Client: The target is a glucuronosyltransferase from Pseudomonadota, with this sequence: MDHPVEPAGHRQGSEILRERPVILLTVGTQLPFDRLVDIVDRVAPDTGEEVFGQIGKSTLSPRNFTFQENLPPRDFESKITSARVLVSHAGIGSILTARKYNKPIILFPRLAAHNEHRNDHQLATCAQLKTQAGIYVATDEGELRALLMDKGLVSGSEDPDAAVKRRQLTDAIGAFIGGGA

The starting minibinder is: DEDEEIEISEDDLEEELEEEIEDLIDFYGDELGFSTNPKSIPKEFFDEVKKLLKELWRILLNR

Folding the sequences together gives this model.
Amino acid sequence: MDHPVEPAGHRQGSEILRERPVILLTVGTQLPFDRLVDIVDRVAPDTGEEVFGQIGKSTLSPRNFTFQENLPPRDFESKITSARVLVSHAGIGSILTARKYNKPIILFPRLAAHNEHRNDHQLATCAQLKTQAGIYVATDEGELRALLMDKGLVSGSEDPDAAVKRRQLTDAIGAFIGGGA
Amino acid sequence: DEDEEIEISEDDLEEELEEEIEDLIDFYGDELGFSTNPKSIPKEFFDEVKKLLKELWRILLNR
Repeated sequence: MDHPVEPAGHRQGSEILRERPVILLTVGTQLPFDRLVDIVDRVAPDTGEEVFGQIGKSTLSPRNFTFQENLPPRDFESKITSARVLVSHAGIGSILTARKYNKPIILFPRLAAHNEHRNDHQLATCAQLKTQAGIYVATDEGELRALLMDKGLVSGSEDPDAAVKRRQLTDAIGAFIGGGA
Repeated sequence: DEDEEIEISEDDLEEELEEEIEDLIDFYGDELGFSTNPKSIPKEFFDEVKKLLKELWRILLNR
């Protein structure tokens, strides 16, 4: 029985003091990525950090972290703002989002050999980006584990011109969705 | 004169962008409380988003 020195009446204060960095996993909404979900599930207990996963159409139910299929944008923003690191497939949206929030991102590319994508486009994405500050690449469990355990990952900064273009993009998408309502 | 060893093809980029746009529509649709439909994305909207994403990609790689 592990009872900390704080009694039950201090739970709200203890919850605030126990707010820990979050590893945020996202795999997008259109394709499953069970291999990535499974690796993160195995690594999560060893990190000592709270892990949250947006697992999309993935079919595994992780045992070692809280997850949802999709997160509303406000909830996603809350999660990524508190996160220490984003773990994701190598999709352009995830990469731009990590830049927007100044977070390091670990990319784990989908592979055609595993029927995760039609081609190895995400490997090419990783090859082009691996020299950029704040972008890390893992292609297997050992590499992903090492990066997740590294508490010293650094972020890259977003270029001001990129910020303008990203805002134009998100404004256009928001108007499209709102106009359809 | 596309660089096949390093760059993605235009067809692959368009497919990736379409998937990314559909992900974003689903993502915001949940917050706005309406059901997303996998109907085709209007060409004019797709072309505008593709242009913006290609510009963003170019900026990212040139830093």

Consultant: All structures and binding effects discussed here are computed predictions, not laboratory measurements.

Client: The first mutant is E7L+E20T+W57E. Binder E7 grazes target Q128, E20 touches target I92 and hydrogen-bonds to the G93 backbone, and W57 rests against target I92, T125 and L129. What happens?

Consultant: It is predicted to be severely damaging, so the starting design remains the current lead. No reliable binding pose emerges. A charge replacing tryptophan beside nonpolar target side chains is a plausible cause, though the other substitutions may contribute.

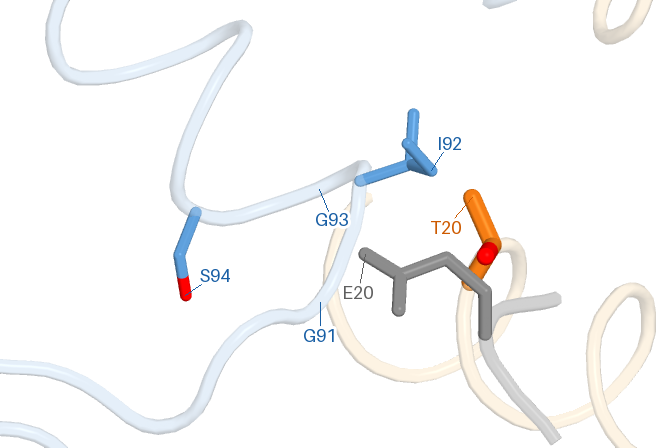
E20T near target G91, I92, G93 and S94, with the old side chain gray, the new one orange and target residues blue. These views use one predicted model apiece and draw its polar contacts as dashes; the text follows the consensus of the predictions, so the two can differ.

Client: What about E19N+L56D+L60Y? Binder E19 hydrogen-bonds to target H117. In the second helix, L56 nestles among target L96, A162, K165 and R166, while L60 meets target L129.

Consultant: Predicted affinity is far lower, and the binder cannot be placed with confidence. Aspartate at 56 probably pays heavily for shedding water in that enclosed spot, and tyrosine may be too bulky at 60.

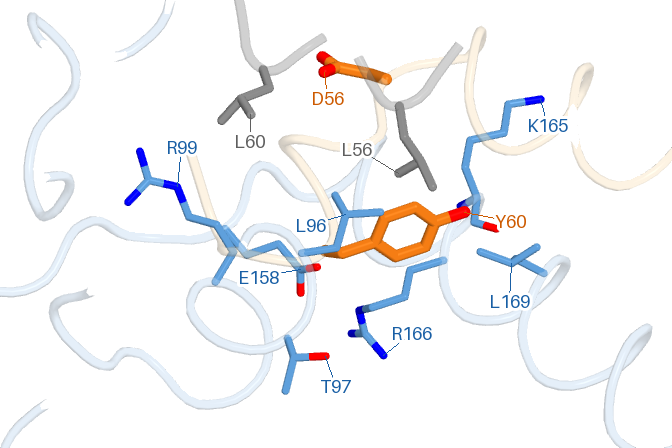
L60Y and L56D, overlaid on the earlier design's pose, with target L96, R99, K165, R166 and L169.

Client: And E15D+F45L? Binder E15 forms a salt bridge with target R118, and F45 lies against target A172, I173 and F176.

Consultant: The pair is predicted to be tolerated, without gain, and is not kept. The shorter D15 only brushes target R118 and H121, while L45 still reaches target A172 and F176. Neither the salt bridge nor the aromatic ring seems essential.

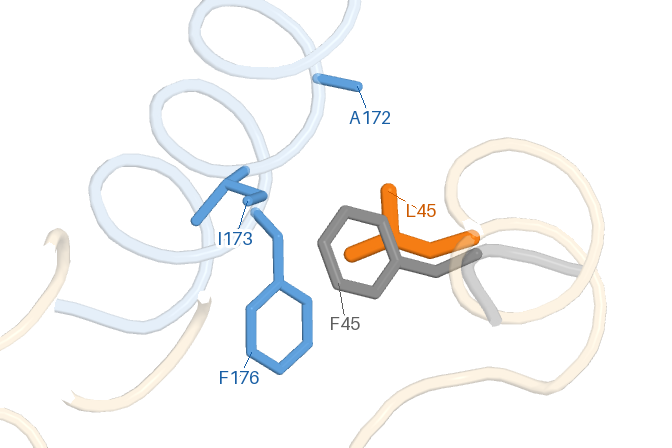
F45L beside target A172, I173 and F176.

Client: In E31Y+L61Q, the binder's original E31 touches target P73 and pairs with R74, and L61 touches target Q128. How does it fare?

Consultant: Predicted affinity is about the same, so the current lead stays. Y31 lies against target P73 and R74, and Q61 hydrogen-bonds to target Q128. These contacts may offset the lost charge pairing.

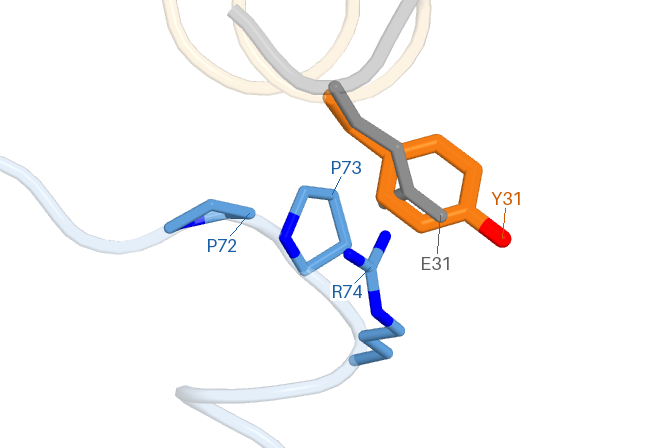
E31Y beside target P72, P73 and R74.

Client: What does Y28H+L60R do? Binder Y28, in the first helix, contacts target P73, I173 and I177, and L60 meets target L129.

Consultant: It is predicted to destabilize the complex greatly, leaving no trustworthy pose. Both substitutions bring more polar groups to nonpolar surfaces. Replacing L60 again accompanies a large loss, which suggests that leucine matters, but neither mutant isolates it.

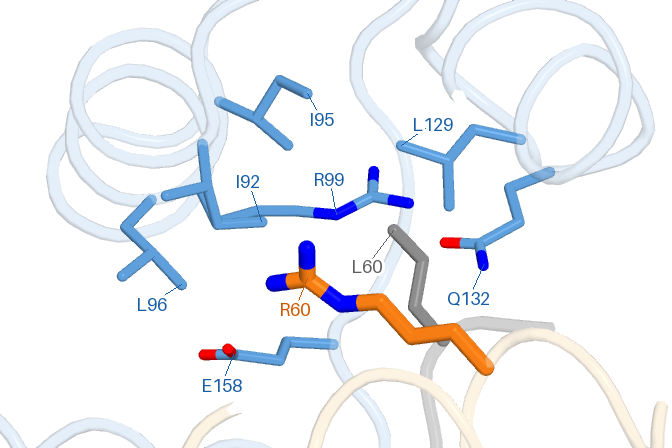
L60R with target I95, L96, R99, L129 and Q132.

Client: How about E16M+L53F? Binder E16 leans on target H121, and L53 on target I92 and L169.

Consultant: This is predicted to be harmless but no improvement, so it is set aside. M16 and F53 keep the same partners while the binder shifts, trading some hydrogen bonds for others. That movement may accommodate the larger ring.

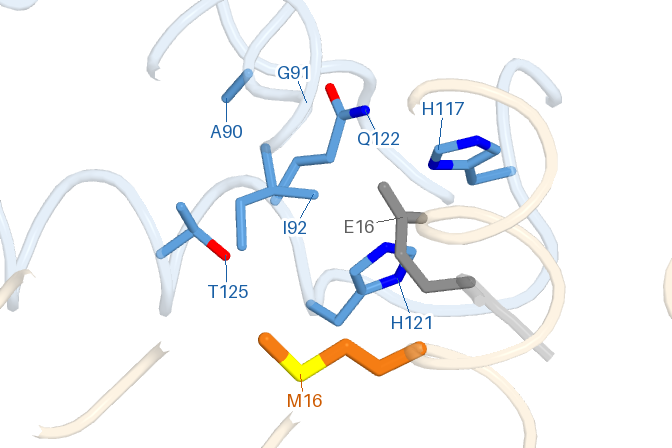
E16M among target I92, H117, H121, Q122 and T125.

Client: And I6W+E15W? Binder I6, in the opening loop, skims target A124 and Q128, and E15 has its salt bridge to target R118.

Consultant: Predicted affinity hardly moves, and neither is retained. W15 lies against target H117 and R118, perhaps replacing charge pairing with surface contact. W6 only skims target Q128, so its bulk probably adds little.

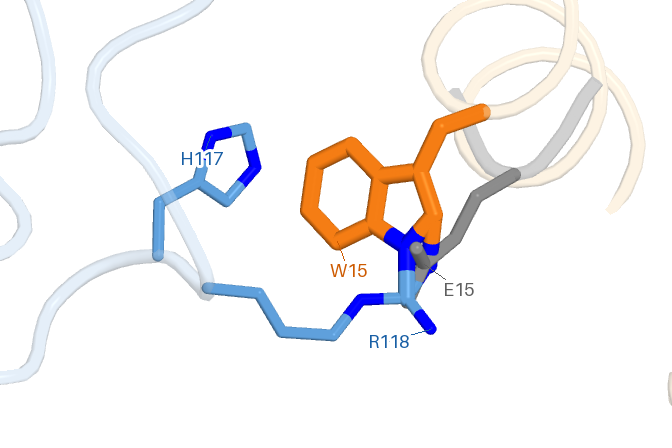
E15W next to target H117 and R118.

Client: What of E16D+V49L? Binder E16 touches target H121, and V49, in the second helix, touches target L169.

Consultant: The pair is predicted to be advantageous and becomes the current lead. D16 adds a hydrogen bond to target H121, and L49 reaches target I173 as well as L169. Binder I25 also gains contact with target I173, though the salt bridge from binder R63 to target D159 disappears. The shorter acid may aim better at the histidine while leucine fills more nonpolar space; their contributions cannot be separated.

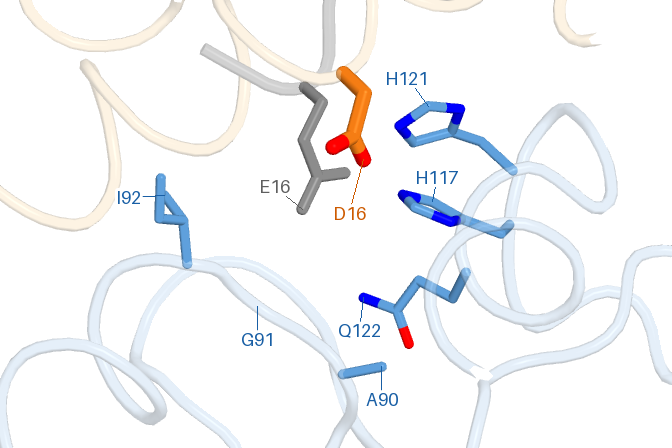
E16D among target G91, I92, H117, H121 and Q122.

Client: On that background, what does D12V+L32K do? Binder D12 contacts target N119, and L32 contacts target I177.

Consultant: It is predicted to be tolerated, leaving the current lead in place. V12 has only glancing contact with target H121, as does K32 with target I177. Both sit toward the ends of the first helix, where the original contacts seem to contribute little.

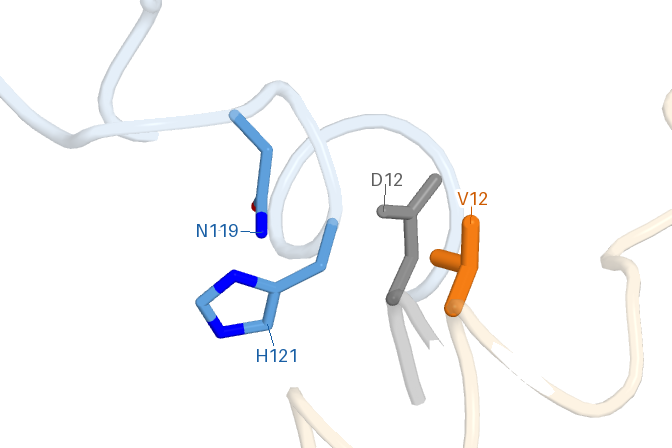
D12V near target N119 and H121.

Client: And D16S+W57P? Binder D16 hydrogen-bonds to target H121, while W57 covers target I92, I95, T125 and L129.

Consultant: That is predicted to be very harmful, with no dependable pose to inspect. Proline removes the broad nonpolar ring and lacks the backbone NH that a helix uses. This fits the earlier loss involving W57E, although serine may also weaken the histidine contact.

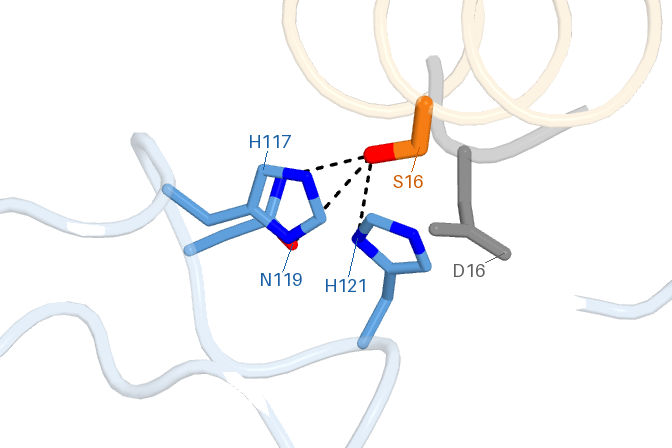
D16S near target H117, N119 and H121.

Client: Consider E20F+Y28Q+F34K. Binder E20 now touches target G91 and I92, hydrogen-bonding to the latter's backbone. Y28 contacts target P73, T170 and I173, and F34, in the loop between the helices, meets target I177.

Consultant: Predicted affinity is much higher, and all three join the current lead. F20 settles against target G93 and L96. Q28 keeps contact with target T170 and I173 and hydrogen-bonds to the T170 backbone, while K34 retains target I177 and bonds to the G178 backbone. Plausibly, phenylalanine suits the nonpolar patch better than an acid, and the flexible polar side chains satisfy exposed backbone groups. No single substitution can take the credit.

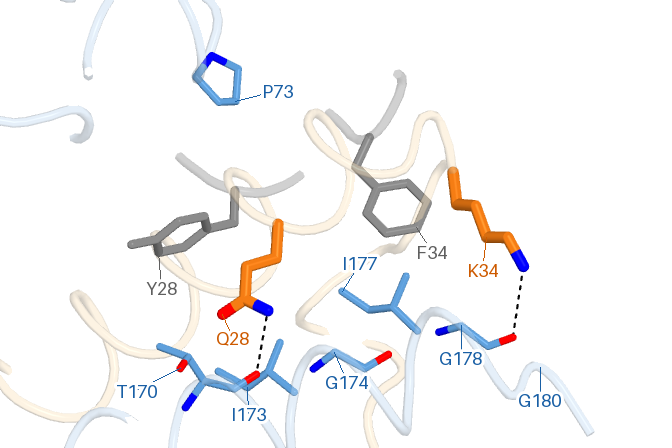
Y28Q and F34K with target P73, T170, I173, I177 and G178.

Client: From there, how does E15D+F45L+L61V fare? Binder E15 pairs with target R118, F45 touches target A172 and F176, and L61 touches target L129.

Consultant: The set is predicted to be harmless, with no benefit to carry forward. D15 keeps the salt bridge this time, L45 holds target F176, and V61 meets target Q128 instead. Smaller side chains of similar character apparently suffice here.

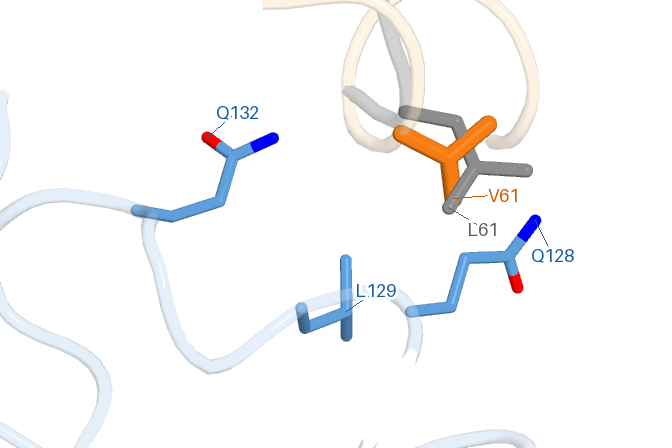
L61V beside target Q128, L129 and Q132.

Client: What about I8V+L24E? Binder I8, in the opening loop, spans target H121, A124, T125 and Q128. L24, in the first helix, lies against target L169 and I173.

Consultant: Predicted affinity is essentially unchanged, and so is the current lead. V8 retains only target A124, while E24 touches target T170 and I173. Glutamate may pack with its carbon stem while its charge stays near water.

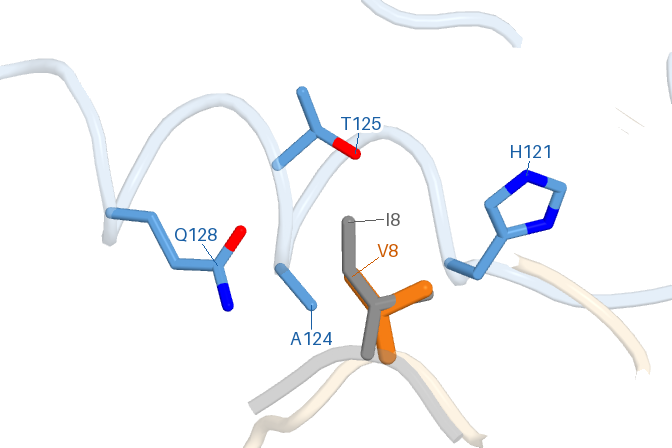
I8V with target H121, A124, T125 and Q128.

Client: And I8S+Q28N? Binder I8 has those same partners, and Q28 touches target T170 and I173, bonding to the T170 backbone.

Consultant: This mutant is predicted to destabilize the complex. S8 merely grazes target N119, and N28 keeps target I173 but loses the backbone bond. Binder D16 also loses its bond to target H121. Asparagine may be too short, and serine may give up nonpolar contact that valine partly preserves.

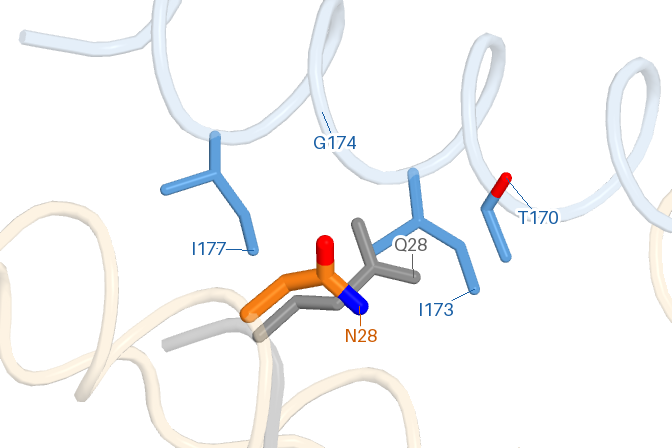
Q28N near target T170, I173, G174 and I177.

Client: How does I6N+L24P do? Binder I6 lightly brushes target A124 and A127, and L24 rests on target L169 and I173.

Consultant: It is predicted to be damaging. N6 just skims target Q128, P24 makes no lasting target contact, and the binder shifts, losing the salt bridge from its D12 to target R118. Since glutamate is tolerated at 24, helix distortion by proline is a likelier cause than the loss of leucine.

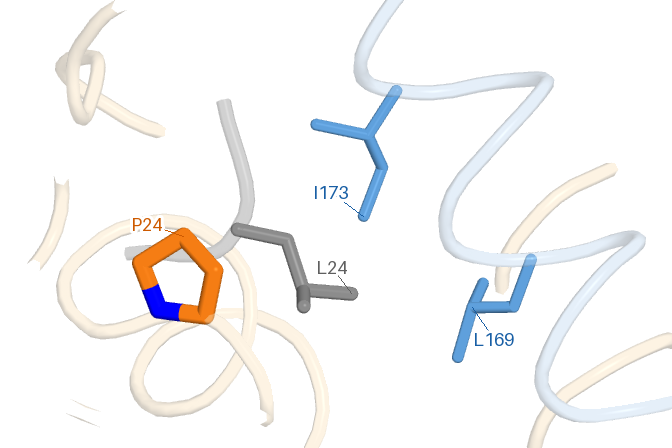
L24P beside target L169 and I173.

Client: What happens with D12V+D23E+L52I? Binder D12 now pairs with target R118, hydrogen-bonds to N119 and touches H121. D23 bonds to target T29, and L52 contacts target Q168 and L169.

Consultant: The combination is predicted to be tolerated, but is not adopted. E23 keeps the bond to target T29 and adds one to its backbone, and I52 preserves leucine's partners. V12 gives up its polar interactions, so these appear dispensable or compensated.

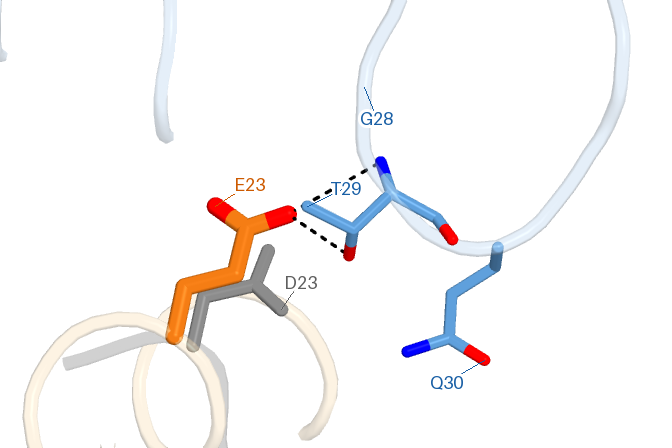
D23E next to target G28, T29 and Q30.

Client: And E7D+E31Y+I59V? Binder E7 grazes target A124 and Q128. E31 touches target P73 and sits near the like charge of target E77, while I59 contacts target D159, D161 and A162.

Consultant: Predicted affinity is lower, so the current lead stands. D7 has no persistent contact, Y31 moves to target G174 and I177, and V59 adds target K165. The pose shifts, pulling binder I8 off target A124 and Q128, which may outweigh any relief of repulsion. E31Y is tolerated in an earlier background, and the contacts do not reveal which substitution is responsible.

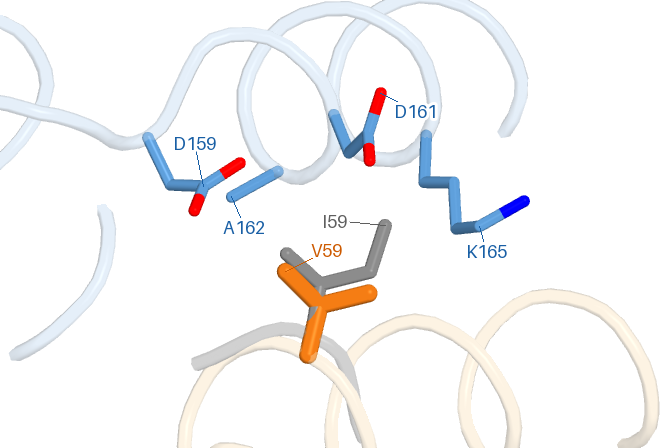
I59V with target D159, D161, A162 and K165.

Client: Which design comes out best overall?

Consultant: The one carrying E16D+E20F+Y28Q+F34K+V49L, with a confidently modelled interface and predicted affinity far above the start: DEDEEIEISEDDLEEDLEEFIEDLIDFQGDELGKSTNPKSIPKEFFDELKKLLKELWRILLNR

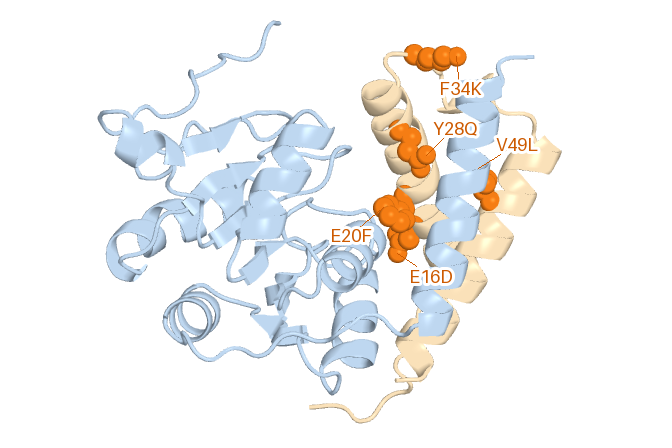
The whole final complex, with the target pale blue, the binder pale orange and side chains that differ from the start as orange spheres.

Client: So what does this target want from a binder?

Consultant: The predictions favor two intact helices covering two largely nonpolar target patches. Around target I92, I95, L96 and L129, they favor aromatic side chains at binder positions 20 and 57 and leucines at 56 and 60. Along target L169, I173 and F176, they favor leucine at binder position 49, with either leucine or phenylalanine at 45 and 53.

Around that core, they favor polar side chains of suitable reach: aspartate at 16 for target H121, glutamine at 28 for the target T170 backbone, and lysine at 34 for the target G178 backbone. Binder position 8 seems to prefer a branched nonpolar residue, while 12, 15 and 61 are permissive.

Because the substitutions come in groups, each preference is an inference. With that limit, the predictions argue against charges at binder positions 56, 57 and 60, proline within either helix, and shortening Q28 while making position 8 small and polar.